Side-chain swaps in a nanobody against an HPr domain-containing protein

The target is an HPr domain-containing protein from Salipaludibacillus neizhouensis.

Target sequence: MEVESMPHKSVFYLQEAFNSQKIIEFVTMTSKFSSDVYIQVGNNSYNSKAILGVVNLILTLKKGEKFTVSVNGEDAEYAEVEIKEFFAGLKSPHSTNKVLFKSR

Starting nanobody, numbered sequentially along the chain: QVQLQESGGGLVQPGGSLRLSCSASGSISDILEMGWYRQALGKQRELVANILGRTVTYYIDSVKGRFTISRDNAKNMVYLQMNSLKPEDTAVYFCNAITFDDEIGGISGIYWGQGTQVTVSS

The predicted pose of the binder on its target:
């Protein structure tokens, strides 16, 4: 493991298209990390702690295209494991979480 | 369906403070995330700070400890308190909102304000 100030980098390939629910689940997950999480596709970098960042990532990324996730911060090792598991499969609960964000 | 209006920009000396305000109207119950972005001359628009839901905040490193985002849910306002301003903070600042529609189970809109100029003279 590199020193805490150095980014951890992992390479991923998109296997399934993200829908809006997956975008929100991903940002909800990254928002809990103290680490910064950026995603690079070619020369473009997307901040994963904003829904707009992940929307722009999805609009840019084609099926099968490689992208790099950079994680930098105190909990980077934990964050990296959670991100890898998110992309590898189905870790999300059913859709009840979308109601929790609306103000009444 | 959501209208955003910024205010509070202006000219300030280095080390000074400004408070930006953004009021939201329209289908405001659908707003899931609000944030501030900035665009300096000749550069791309970049995230500065955002708030997911009511309380989960994020700041880019260059503004941490100097800027504070807050949201008044009763008034549907989002604020950016900017302290210890530097010439590098000079930019047009844009308010952003992302809406979610329960019926389709998805993101239903991305909205921007007109922008407000912040100038920090050296």
């Amino acid at each position: 493991m590199e020193v805490e100030s150095m980014p951890h980098k992992s390479v991923f390939y998109l296997q399934e298209a993200f829908n809006s629910q997956k975008i929100i689940e991903f940002v909800t997950m990254t928002s809990k990390f103290s680490s910064d999480v950026y995603i690079q596709v070619g020369n473009n970098s997307y901040n994963s702690k904003a829904i707009l960042g992940v929307v722009n990532l999805i609009l840019t990324l084609k099926k099968g295209e490689k992208f790099t996730v950079s994680v930098n911060g105190e909990d980077a090792e934990y964050a990296e494991v959670e991100i890898k598991e998110f992309f590898a499969g189905l870790k999300s609960p059913h859709s009840t979480n979308k109601v929790l964000f609306k103000s009444r | 369906q959501v209208q955003l209006q910024e205010s509070g920009g202006g000219l300030v000396q280095p080390g000074g403070s400004l408070r930006l305000s953004c009021s939201a109207s329209g289908s405001i119950s659908d707003i899931l995330e609000m944030g501030w972005y900035r665009q300096a001359l000749g550069k791309q628009r970049e995230l500065v700070a955002n708030i997911l839901g009511r309380t989960v905040t994020y700041y880019i490193d260059s503004v941490k400890g100097r800027f504070t985002i807050s949201r008044d849910n009763a008034k549907n306002m989002v604020y950016l308190q900017m302290n210890s301003l530097k010439p590098e903070d000079t930019a047009v600042y844009f308010c952003n909102a992302i809406t979610f529609d329960d019926e389709i189970g998805g993101i239903s809109g991305i909205y921007w304000g007109q922008g407000t100029q912040v100038t920090v003279s050296s």

Every structure and outcome here is a computed prediction, with no binding measurements behind it.

The first variant of the nanobody is I98L + I104R, both in CDR3. I98 rests against the target's I51, while I104 has no steady contact. The modelled interaction gets much weaker, and the starting design stays the reference. No reliable binding position emerges, so the contacts cannot say which swap is responsible.

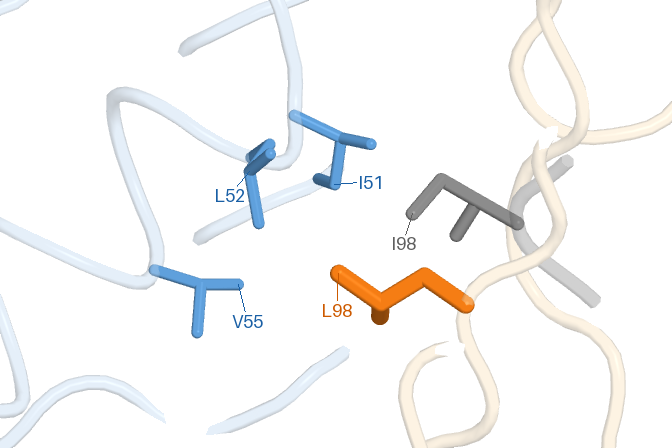
I98L near target I51, L52 and V55, with the old side chain gray, the new one orange and target residues blue. Only one of the repeated predictions is pictured each time, with dashes for its possible hydrogen bonds; the discussion ignores those that don't recur across predictions.

D30F + L32I + Y58T changes CDR1 and CDR2. D30 has no steady partner, and L32 touches target I24 and I51. Y58 hydrogen-bonds to target D36 and N47 and lies against N47 and K49. The result is a much weaker modelled interaction, with no dependable pose. Branching closer to the backbone at 32 may spoil the fit, though either other swap could contribute.

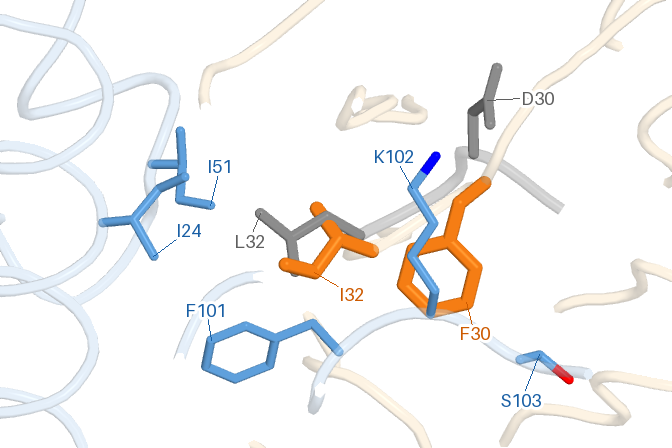
L32I and D30F laid onto the reference pose, with target I24, I51 and F101.

I98L + I107F alters two CDR3 isoleucines. I98 touches target I51. I107 contacts target S20, I23, I24 and I51, and its backbone hydrogen-bonds to S20. The modelled interaction gets much stronger, and this becomes the reference.

L98 now reaches target L52 as well as I51. F107 gives up the S20 hydrogen bond but keeps its neighbors and adds target V55 and V99. Nearby, the nanobody's E33 gains a hydrogen bond to the backbone of target L52, while its N50 trades one to the target's K49 backbone for contact with A50. Fuller coverage of a hydrophobic patch probably explains the gain, though the two swaps share the credit.

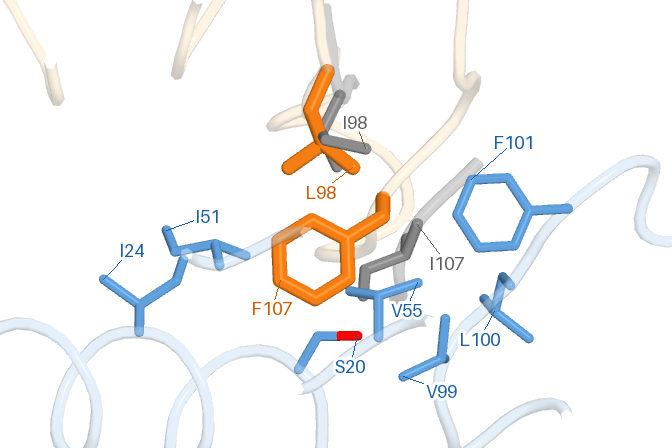
I107F and I98L among target S20, I24, I51, V55 and V99.

In N50S + Y58R + G106S, the outgoing CDR2 residues are N50, against target A50, and Y58, with its hydrogen bonds to target D36 and N47. G106 in CDR3 only grazes target S20. This combination makes the modelled interaction much weaker and leaves the pose uncertain. Arginine near target K49 could bring charge repulsion, and serine may be too short at 50.

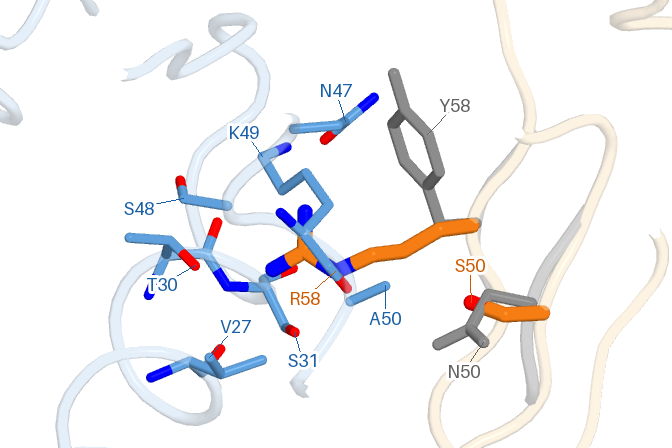
Y58R and N50S laid onto the reference pose, near target N47, K49 and A50.

N96S + L98F replaces CDR3's N96, which brushes target L52, and L98, which sits against target I51 and L52. The modelled interaction is far weaker. With no trustworthy pose to inspect, one guess is that a rigid ring is too bulky for the space leucine occupies.

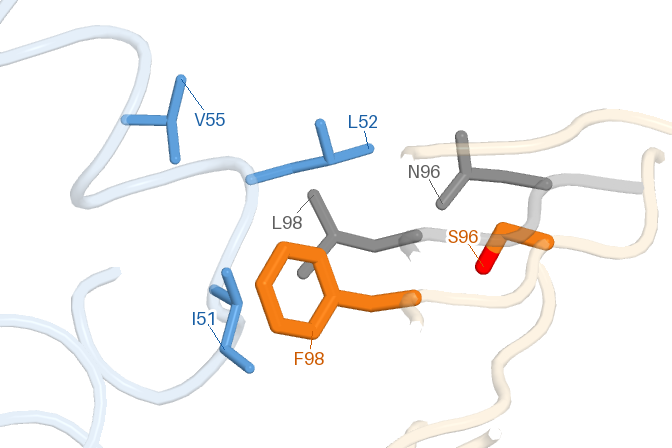
L98F and N96S beside target I51, L52 and V55.

L52A + Y58R is confined to CDR2. The nanobody's own L52 touches target I51, and Y58 lies along target N47 and K49. Here the modelled interaction weakens sharply. The nanobody takes a different pose, in which A52 still meets target I51 and R58 touches target A50, without the tyrosine's hydrogen bonds. Less hydrophobic bulk and an added positive charge may both matter.

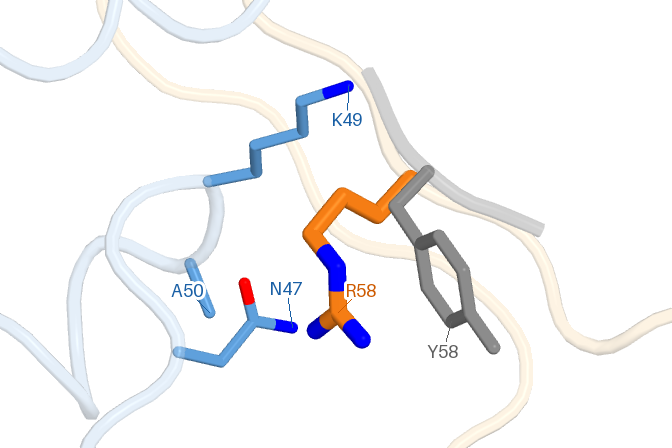
Y58R with target N47, K49 and A50, the reference nanobody laid onto the new pose.

N50T + L98F changes the residue against target A50 and the leucine against target I51 and L52. A much weaker modelled interaction follows, without a settled pose. Both variants containing F98 fare badly, which supports crowding there, although both carry a second swap.

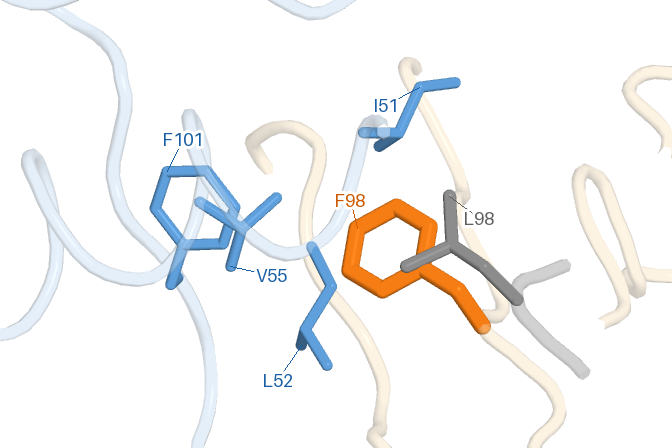
L98F with target I51, L52, V55 and F101.

V56I + F107G + G109S involves CDR2's V56, lightly touching target S31, and G109, which has no steady contact. F107 spans target S20, I23, I24, I51, V55 and V99. The modelled interaction gets much weaker, and the nanobody cannot be placed reliably. Removing the ring is the likeliest cause, since glycine leaves that patch uncovered and loosens the loop.

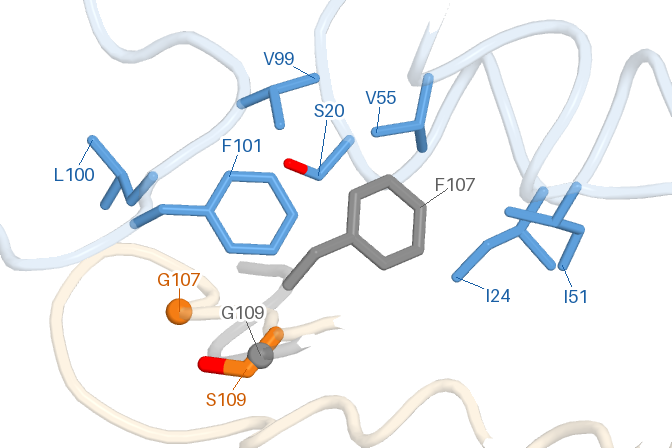
F107G and G109S laid onto the reference pose, with target I24, I51, V55 and V99.

F100Y + I104R + S108T stays within CDR3. F100 contacts target I24, I104 contacts target L100, and S108 skims target L100 and F101. The modelled interaction is essentially unchanged, so the reference stands. Y100 keeps the I24 contact, while R104 and T108 have no steady partners. The lost contacts are probably peripheral.

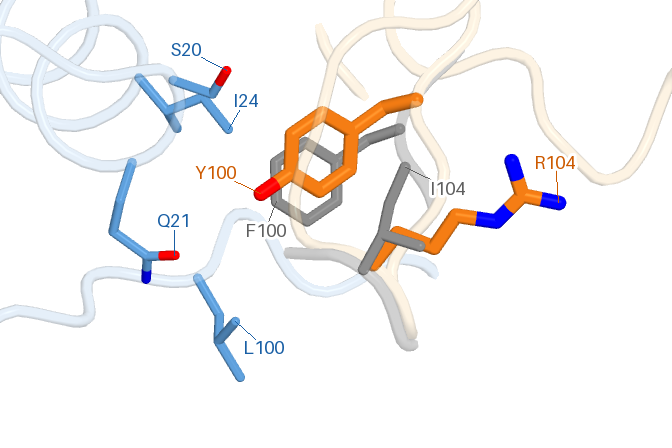
F100Y and I104R near target S20, I24 and L100.

E33I + F107I replaces the ring on the hydrophobic patch along with CDR1's E33, which touches target A50 and I51 and hydrogen-bonds to the backbone of I51 and L52. The modelled interaction stays about level, and neither swap is kept. The pose changes, however: I33 touches target I51, and I107 meets target V55 and L59. This looks like an alternative fit, so it says little about whether the old pose could spare either residue.

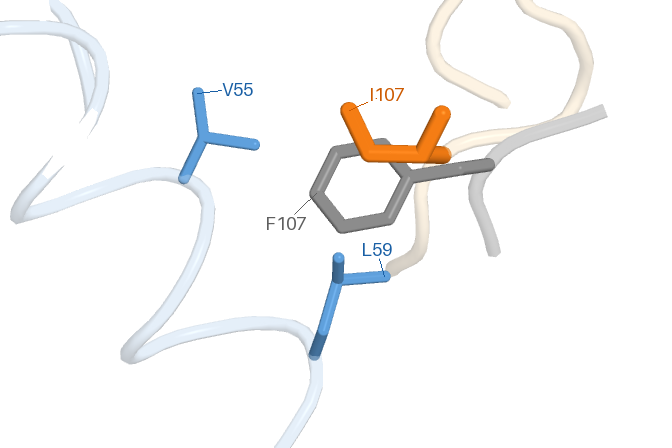
F107I with target V55 and L59, the reference nanobody laid onto the new pose.

F100W + G109S enlarges the ring touching target I24 and gives a side chain to a glycine with no steady contact. The modelled interaction becomes much weaker. W100 meets target S20 instead of I24, and S109 finds no partner. Tryptophan may be too large, or the loop may need glycine at 109, since the other S109 variant also fares badly.

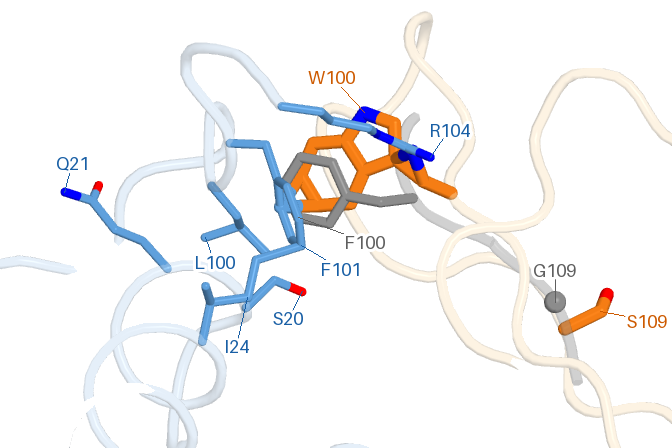
F100W and G109S near target S20, Q21 and I24.

I28T + I104R + S108T pairs a CDR1 position lacking steady contact with the two residues beside target L100. There is no real change in the modelled interaction, and the reference is retained. None of the new residues engages the target steadily. R104 now looks tolerated in this background, which leaves the first variant's loss unexplained.

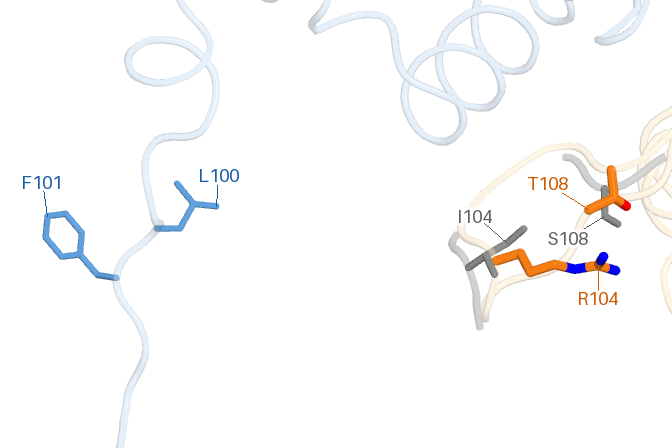
I104R and S108T with target L100 and F101.

T55D + L98I + I110R changes T55 in CDR2, which has no steady partner, and two CDR3 residues. L98 touches target I51 and L52, and I110 touches target L52 and F101. The modelled interaction gets far weaker, with no convincing pose. Placing a charge against hydrophobic side chains at 110 is a plausible cause, perhaps compounded by undoing I98L.

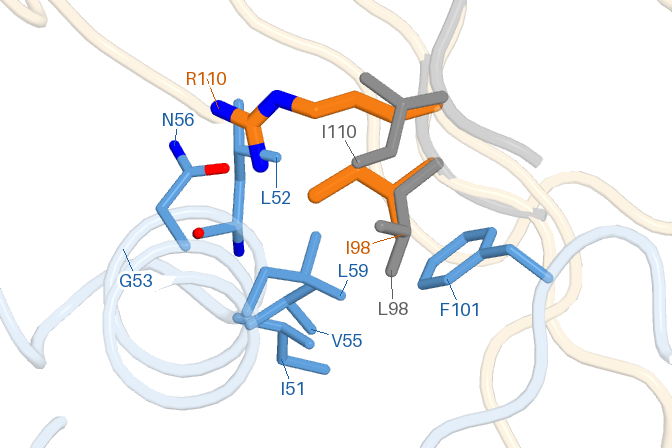
I110R and L98I laid onto the reference pose, with target I51, L52 and F101.

Y58A + F100L + S108N removes the tyrosine bonded to target D36 and N47, the ring against target I24, and the serine skimming target L100 and F101. The modelled interaction gets stronger, and all three swaps join I98L + I107F in the new reference.

A58 touches target S31 and K49, L100 has no steady contact, and N108 only brushes target L100, F101 and K102. The nanobody's L47 gains contacts with target K49 and A50, its N50 regains the hydrogen bond to the K49 backbone, and its D61 no longer sits close to the like charge of target D36. The small alanine may let this face settle better, outweighing the lost hydrogen bonds, but no variant isolates it.

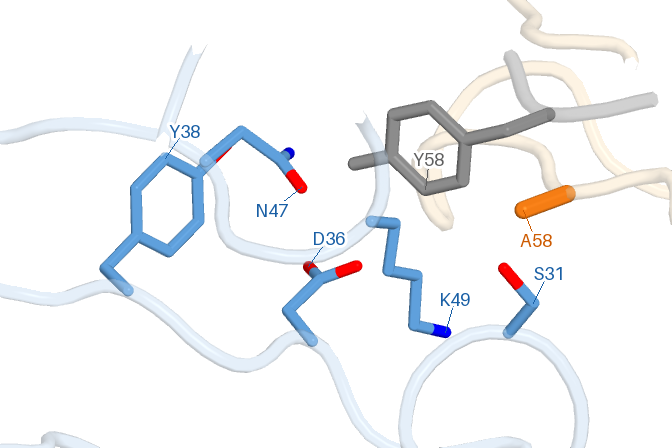
Y58A with target S31, D36, N47 and K49.

L52D + A58S + D101E alters the nanobody's L52, now against target V27 and I51, and A58, against target S31 and K49. D101 in CDR3 has no steady contact. The modelled interaction is much weaker and the pose unresolved. The cost of burying aspartate against two hydrophobic residues is the most likely reason.

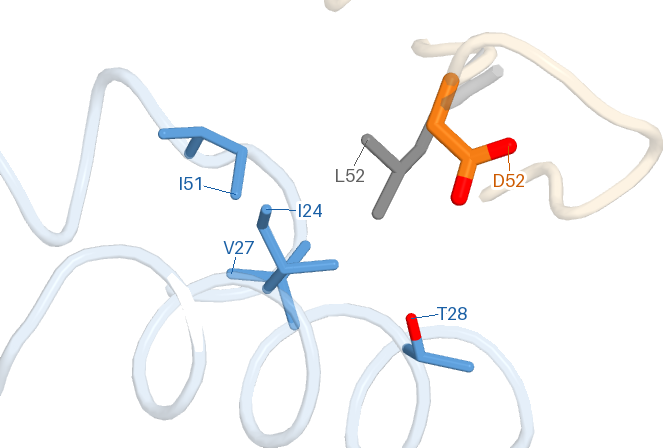
L52D laid onto the reference pose, with target I24, V27, T28 and I51.

F107Y + Y111H changes two CDR3 rings. F107 covers target S20, I23, I24, I51 and V55 and makes a backbone-to-backbone hydrogen bond with target L100, while Y111 grazes target R104. These swaps leave the modelled interaction much weaker, with no reliable placement. The added hydroxyl may lack room or a partner in that nonpolar site, though H111 cannot be excluded.

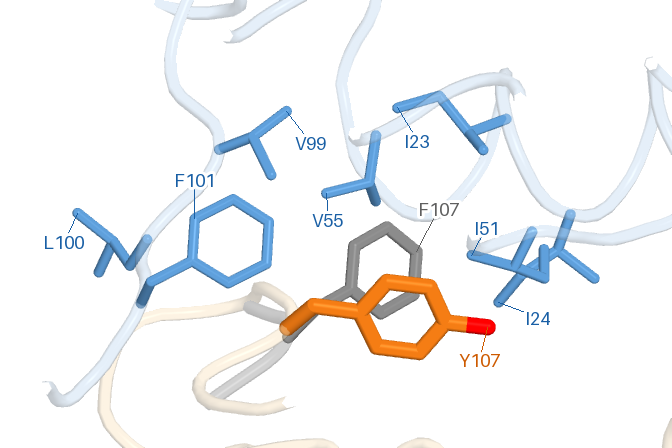
F107Y laid onto the reference pose, with target I23, I24, I51 and V55.

The best design overall carries Y58A + I98L + F100L + I107F + S108N. Its modelled interaction is much stronger than the starting nanobody's, and its interface is predicted with confidence.

Final sequence: QVQLQESGGGLVQPGGSLRLSCSASGSISDILEMGWYRQALGKQRELVANILGRTVTAYIDSVKGRFTISRDNAKNMVYLQMNSLKPEDTAVYFCNALTLDDEIGGFNGIYWGQGTQVTVSS

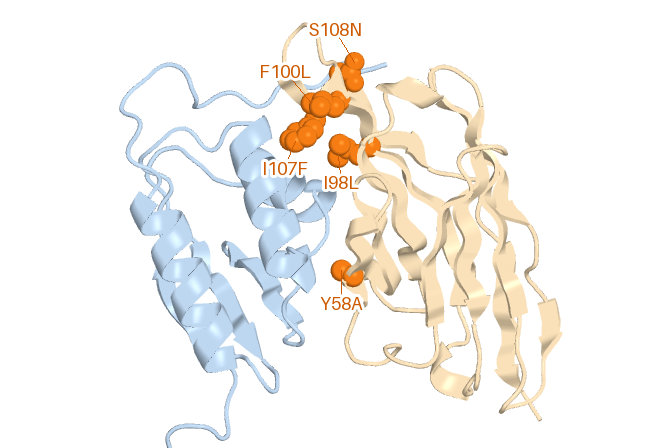
The final complex, target pale blue and nanobody pale orange, with side chains that differ from the start as orange spheres.

The predictions favor close hydrophobic coverage of the target's helical residues I23, I24, V27, I51, L52 and V55. On the nanobody, that means phenylalanine at 107, leucine at 32, 52 and 98, and isoleucine at 110, with framework Y37 and W112 also meeting target L52. In the final pose, polar E33 and N50 hydrogen-bond to the target backbone at K49, I51 and L52. Alanine suits 58, at least alongside L100 and N108, and positions 28, 104 and 108 appear forgiving.

The predictions argue against charges at nanobody positions 52 and 110, arginine at 58, phenylalanine at 98, glycine or tyrosine at 107, and possibly tryptophan at 100 or serine at 109. Each was tried only in combination, so these cautions remain inferences.